# Side-chain substitutions in a minibinder against a Rickettsia Rieske domain

A site built from β-strands poses a double chemical problem: a binder must satisfy exposed backbone hydrogen-bonding groups while fitting the nonpolar and charged side chains around them. The target here was such a site on the Rieske domain of the ubiquinol-cytochrome c reductase iron-sulfur subunit from Rickettsia prowazekii. All structures and binding outcomes were computed, not measured.

Target sequence: ARAVKMSELIDPERDEVRVKAGHDNWLVTIGICTHLGCVPLSHKGEYNGWFCPCHGSQYDSSGRVRKGPAPLNLAVPPYIFISDKKIR

Starting binder, 66 residues: QELDFTLEADDDNPLRITAEVDGKVVGIADSKDSSAYKTPNYKVVDKDRNGVIEKVDGKYFLLQLR

Here is the predicted structure of the unmutated complex.
Amino acid sequence: ARAVKMSELIDPERDEVRVKAGHDNWLVTIGICTHLGCVPLSHKGEYNGWFCPCHGSQYDSSGRVRKGPAPLNLAVPPYIFISDKKIR
Amino acid sequence: QELDFTLEADDDNPLRITAEVDGKVVGIADSKDSSAYKTPNYKVVDKDRNGVIEKVDGKYFLLQLR
């Protein structure tokens, strides 16, 4: 689930500030693990998100770090929806 | 140059990403066709419900339909 207590987050951020309003079924993040920069893998890990194969950091479906040595959430680049299905 | 991605999901195609540069389609990736086109600036490497877009400088963007 997307809702998580702020006290359970290693790098606390609400899901609502990471996604784009009106488009919360999509999320773009930068694929650089915040530990040492490996590329996270899809469909692995325990939190329905991303798994870094280098040292086992795990991210949830909001790109927030949930386990392992990474100290920070995956970055969200400055994209926008220019129509219902198109980002820039 | 403007780089746009069109994101589609339906019953037959859980994720399709169409990349456009200055209005021209330069690549399409979807879950039904593993031979999706790549451009010189990026490639799609995961087609399930997530996409990984690699830029030519080695940086990656993670796209998730969640």

In the starting model, the binder's last strand paired with the target backbone at L27, T29 and G31, and its first strand paired with target K85 and I87. Binder E2, D4 and E20 formed salt bridges with target K86 or R88. Each design was made from the running best and compared with it, and substitutions always refer to the binder.

## 1. I53→L + F61→Y + L63→I

The predicted verdict on I53→L + F61→Y + L63→I was an improved binder. Binder Y61 kept the phenylalanine's contacts with target I30 and P77 but lost V28. Binder I63 lay against target W26 and V28, as leucine had, and position 53 made no steady contact in either form. These contacts did not explain the gain. All three substitutions were carried forward.

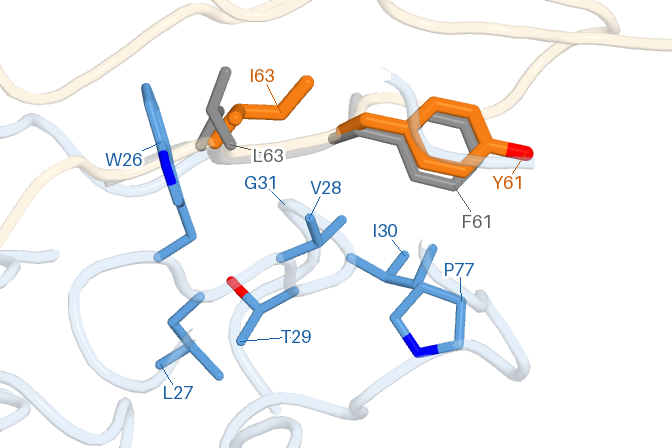
F61→Y and L63→I near target W26, V28, I30 and P77, with old side chains gray, new ones orange and target residues blue. Throughout, dashed lines are the polar contacts of just the one model drawn; some don't hold up in repeat predictions, and the text doesn't count them.

## 2. D48→Q + Y61→N

Following D48→Q + Y61→N, the complex was predicted to be less stable. Binder D48 had touched target H43, and binder Y61 had covered target I30 and P77, whereas neither replacement held a contact. A small polar amide is probably a poor substitute for a ring on this nonpolar patch, although position 48 may have shared the cost. Neither substitution was kept.

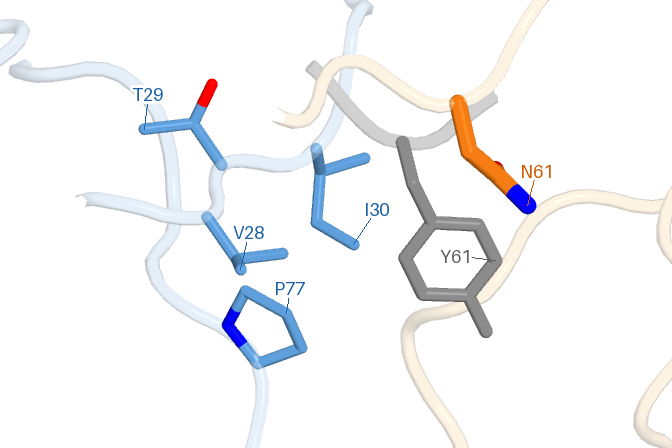
Y61→N with target V28, T29, I30 and P77.

## 3. D4→Y + R66→N

Against the running best, D4→Y + R66→N lost heavily on predicted binding and was discarded. Binder D4 had formed a salt bridge with target R88. Binder R66 had formed another with target D15 and hydrogen-bonded to the target backbone at D24 and S61. Removing either charge could have been costly, but the new complex was too uncertain for its contacts to be read.

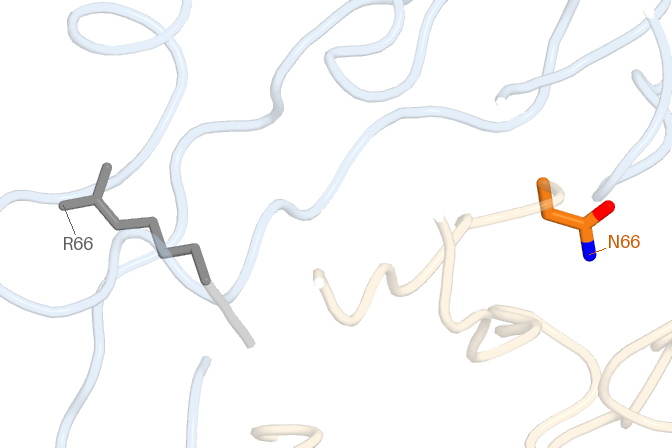
R66→N, with the old binder laid onto the new pose and no target residue close enough to draw.

## 4. I63→H + Q64→L

Predicted affinity after I63→H + Q64→L stood far below that of the running best. Binder I63 had rested on target W26 and V28, while binder Q64 had paired with the backbone of target L27 and touched W50. The variant could not be placed reliably and was dropped. Polar histidine may have suited the hydrophobic patch poorly, though its effect was not separated from that of leucine.

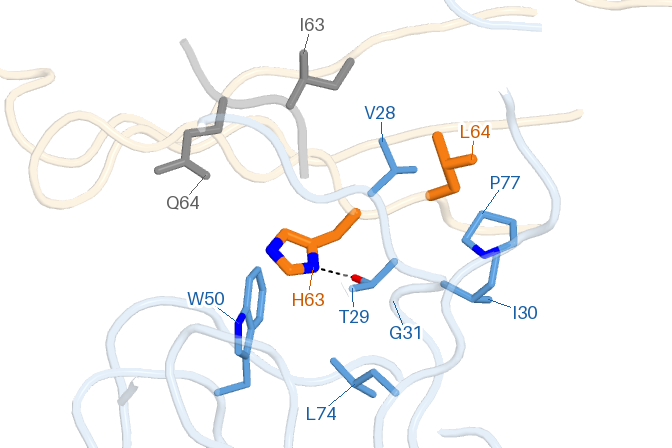
I63→H and Q64→L near target V28, I30 and W50, with the old binder laid onto the new pose.

## 5. L7→S + L62→H

In the prediction, L7→S + L62→H seemed strongly unfavorable to binding. Binder L7 had contacted target W26 and F81, and binder L62 had lain against target G31 and W50. No dependable arrangement emerged for the variant. Both substitutions replaced a leucine beside an aromatic ring with a polar residue, so either might have weakened hydrophobic packing. The running best was unchanged.

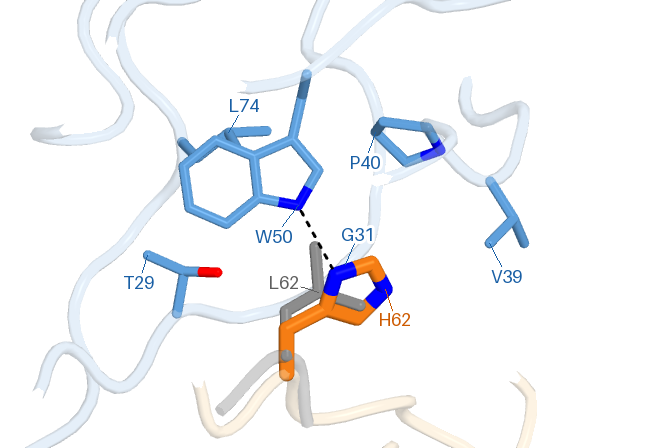
L62→H among target T29, G31, P40 and W50.

## 6. L62→H + R66→L

For L62→H + R66→L, the computed verdict was an equivalent binder, and the pair was not adopted. Binder H62 preserved the backbone bond to target T29 and the contacts with G31 and W50. Binder L66 lost the salt bridge to target D15, but kept the backbone bond to N25 and touched L27. The tolerance of H62 pointed to L7→S as the likelier problem in design 5. Arginine also appeared dispensable at position 66, at least when leucine replaced it.

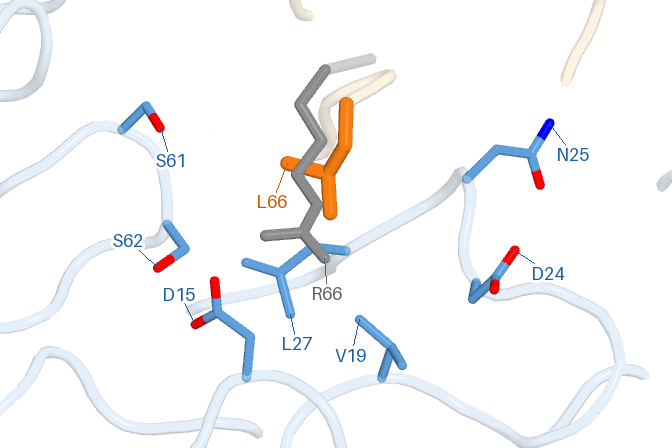
R66→L near target D15, N25, L27 and S61.

## 7. A9→F + D46→Q + Q64→N

Following A9→F + D46→Q + Q64→N, the modelled complex was much less stable. Binder A9 had touched target W26, binder D46 had hydrogen-bonded to target S42, and binder Q64 had adjoined target W50. Crowding by phenylalanine or the altered reach of either polar residue was plausible, but without a trustworthy structure the cause remained open. None was retained.

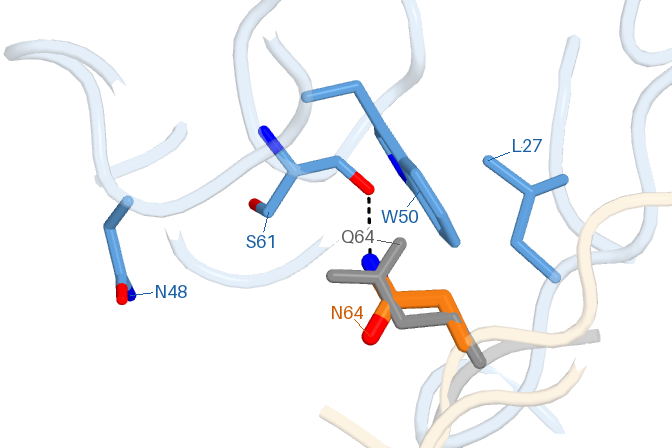
Q64→N with target L27, N48, W50 and S61.

## 8. L62→H + L65→R

Against the running best, L62→H + L65→R likely tied on predicted binding. Binder H62 again reproduced leucine's contacts, and binder R65 stayed against target W26 while losing N25. Arginine's long aliphatic stem may have stood in for leucine beside the ring. The pair was not carried forward.

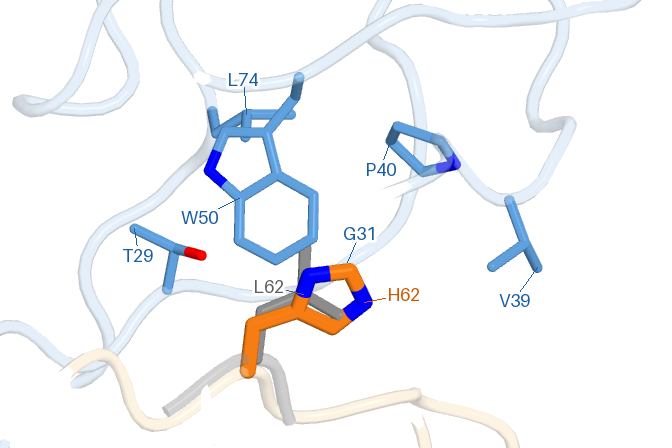
L62→H beside target T29, G31, V39 and W50.

## 9. E2→T + E54→M

Computed affinity after E2→T + E54→M stood far above that of the running best. Binder E2 had formed a salt bridge with target R88, which threonine only grazed, and position 54 had no steady target contact before or after. Elsewhere, binder E20 regained a salt bridge to target K86 that had lapsed in design 1, and binder Y60 reached target I32. The direct contacts did not explain so large a gain, which may have arisen within the binder's own fold. Both substitutions were carried forward.

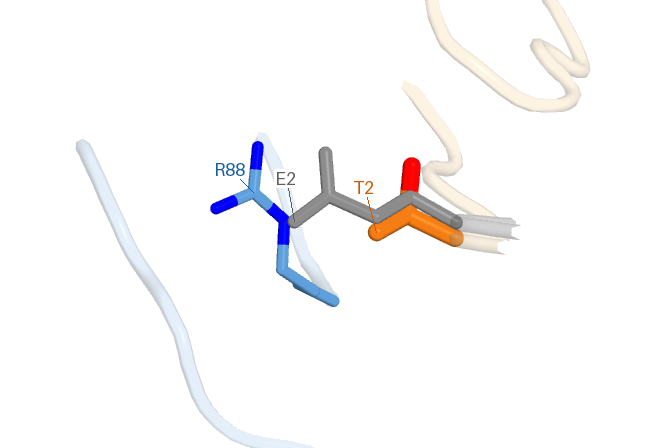
E2→T beside target R88.

## 10. A36→V + R49→K

When placed in the running best, A36→V + R49→K seemed inconsequential for predicted binding. Both positions lay in binder loops, and neither the old nor the new residues engaged the target steadily. A new hydrogen bond from binder D48 to the backbone of target H43 brought no evident benefit. The running best stayed as it was.

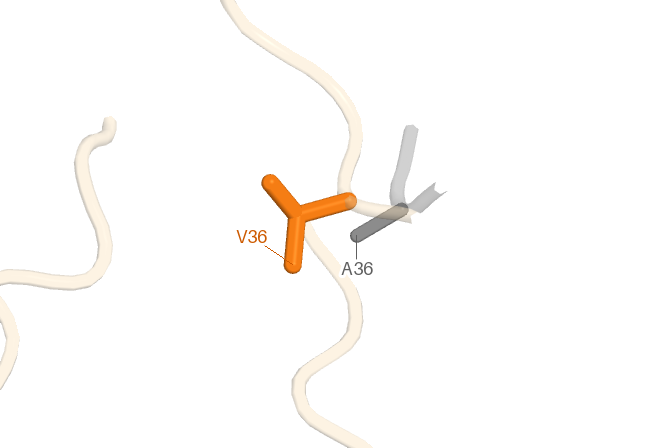
A36→V, with no target residue near enough to draw.

## 11. V21→I + A36→V

The V21→I + A36→V variant was predicted to be a slightly improved binder and became the running best. Neither position 21, in the binder's second strand, nor position 36 held a target contact before or after, so the interface offered no explanation. Since A36→V had been part of a tie in design 10, a subtle effect of isoleucine on the fold was possible but unproven.

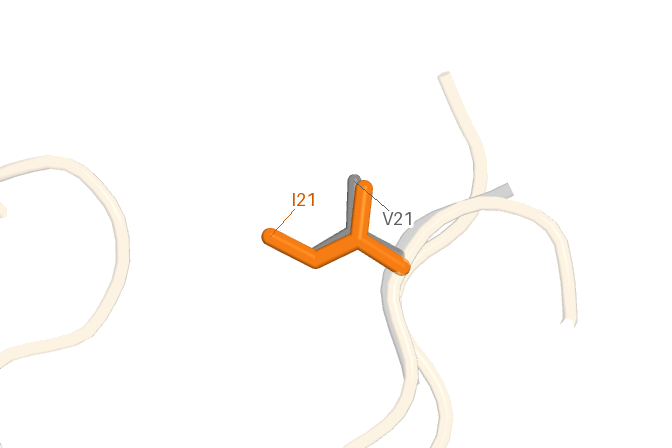
V21→I, with no target residue within drawing range.

## 12. F5→I + Y61→S

Following F5→I + Y61→S, the complex was computed to be far less stable, and the pair was rejected. Binder I5 kept the backbone bond and side-chain contact with target I87. Binder S61 lost the tyrosine's contact with target I30 and only brushed T29 and G31. Together with design 2, this suggested that position 61 needed a large side chain to cover the nonpolar surface, although losing the ring at position 5 may also have mattered.

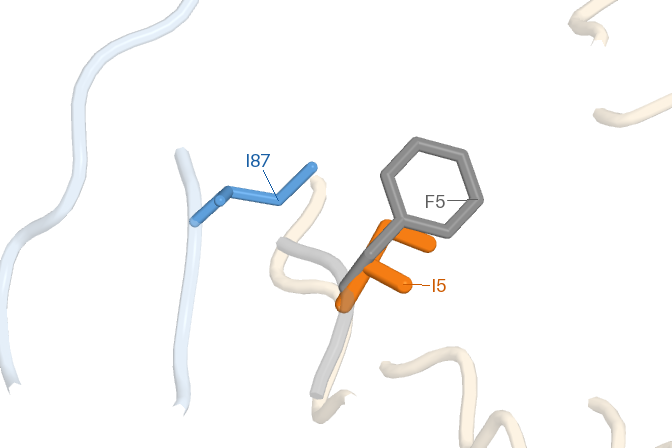
F5→I beside target I87.

## 13. T2→E + L53→F

Against the running best, T2→E + L53→F likely lost narrowly on predicted binding and was not kept. Binder E2 restored the salt bridge to target R88. Binder L53 had by now settled against target G31 and V39, and phenylalanine touched the same residues. An added ion pair and a larger hydrophobe thus gave no net benefit. The small loss hinted that E2→T alone had not accounted for the gain in design 9.

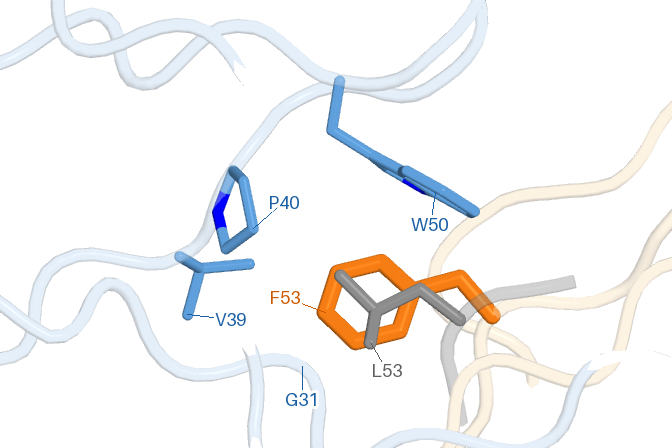
L53→F with target G31, V39, P40 and W50.

## 14. A9→V + D48→N

Expected affinity after A9→V + D48→N stood level with that of the running best. Binder V9 touched target W26 as alanine had, and binder N48 exchanged a packing contact with target S42 for a hydrogen bond to its backbone. Both loop positions appeared to accept conservative changes. Neither substitution was adopted.

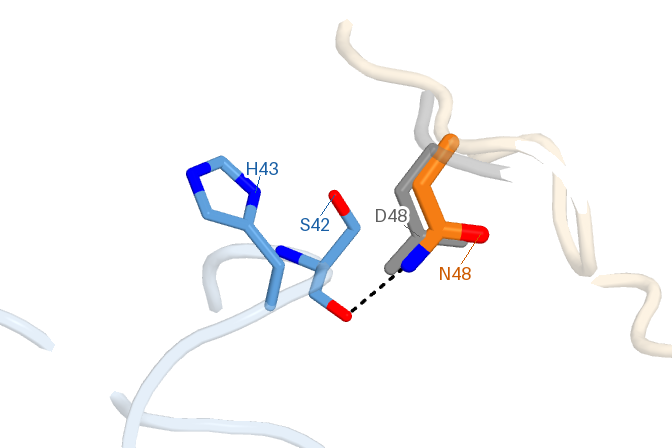
D48→N near target S42 and H43.

## 15. T2→Y + F5→T

In the model, T2→Y + F5→T seemed unfavorable to binding, and the pair was set aside. Binder Y2 lay against target R88, as threonine had, and binder T5 retained the backbone bond and contact with target I87. Binder A9, however, lost target W26, and binder E20 lost target K86. As in design 12, a smaller, β-branched residue may have covered I87 less fully than phenylalanine, but neither design isolated position 5.

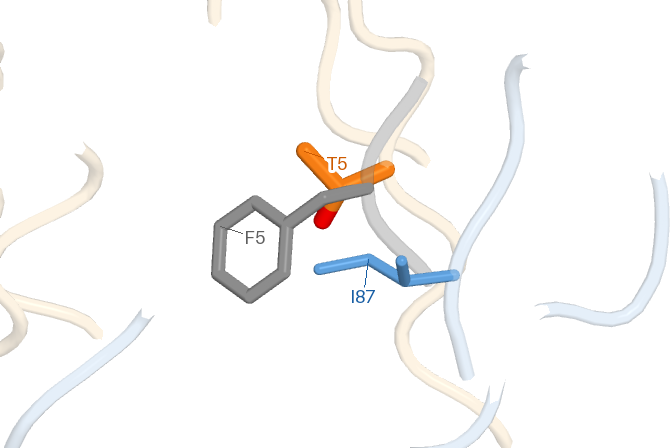
F5→T next to target I87.

## 16. E20→A + Q64→S

The predicted verdict on E20→A + Q64→S was an equivalent binder. Binder A20 gave up the salt bridge to target K86. Binder S64 lost glutamine's hydrogen bond to target W50 but still touched that ring and paired with the backbone of L27. Neither polar interaction therefore appeared essential, and loss of glutamine alone was unlikely to explain designs 4 and 7. The running best was retained.

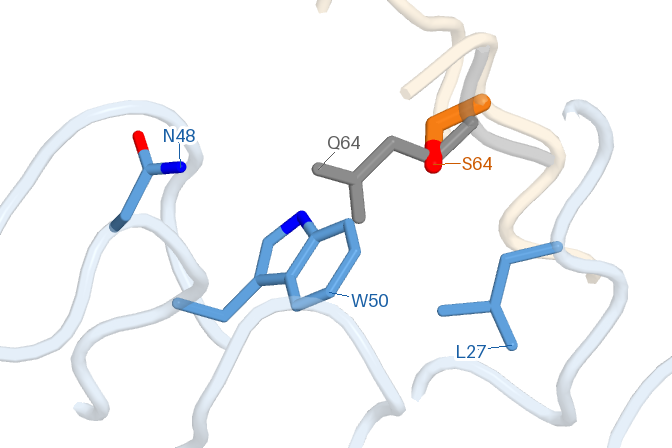
Q64→S with target L27, N48 and W50.

## 17. D4→T + L53→M

Following D4→T + L53→M, the modelled complex was less stable. Binder T4 still touched target R88 but lost aspartate's salt bridge to it and the contact with K86. Binder M53 added target P40 and W50 to leucine's contacts with G31 and V39. Read alongside design 3, the loss suggested a role for negative charge at position 4, though methionine could also have been responsible. Neither substitution was kept.

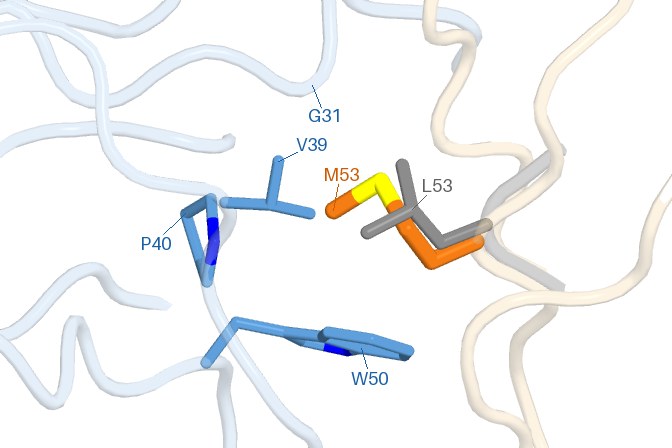
L53→M among target G31, V39, P40 and W50.

## The best design and the target's preferences

Design 11 was the best overall, carrying E2→T + V21→I + A36→V + I53→L + E54→M + F61→Y + L63→I. It was predicted to bind far better than the starting binder, with moderate confidence in the modelled interface.

Final sequence: QTLDFTLEADDDNPLRITAEIDGKVVGIADSKDSSVYKTPNYKVVDKDRNGVLMKVDGKYYLIQLR

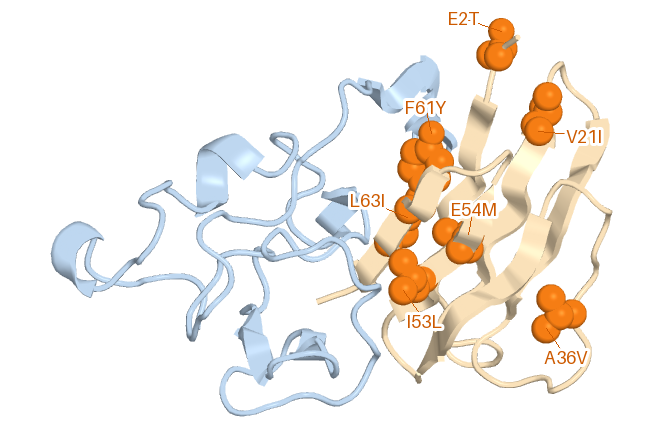
The final complex, with the target pale blue, the binder pale orange and side chains that differ from the start as orange spheres.

The predictions favored a binder held by backbone pairing, through positions 5 and 7 in its first strand and positions 60, 62, 64 and 66 at its C-terminal end. Around this framework they favored aromatic residues at binder positions 5 and 61, over target I87 and I30 respectively, and aliphatic residues at 7 and 63, around target W26. Aspartate was preferred at binder position 4, facing target R88. These preferences were inferred from combined substitutions.

Other positions were more permissive: binder A20, H62, S64, R65 and L66 all appeared in ties. Salt bridges were not uniformly valuable, and every gain included a substitution without steady target contact, so positions outside the interface also merited attention. The changes to avoid, by these predictions, were small or strongly polar replacements at binder positions 7, 61 and 63, loss of the ring at position 5, and loss of the negative charge at position 4.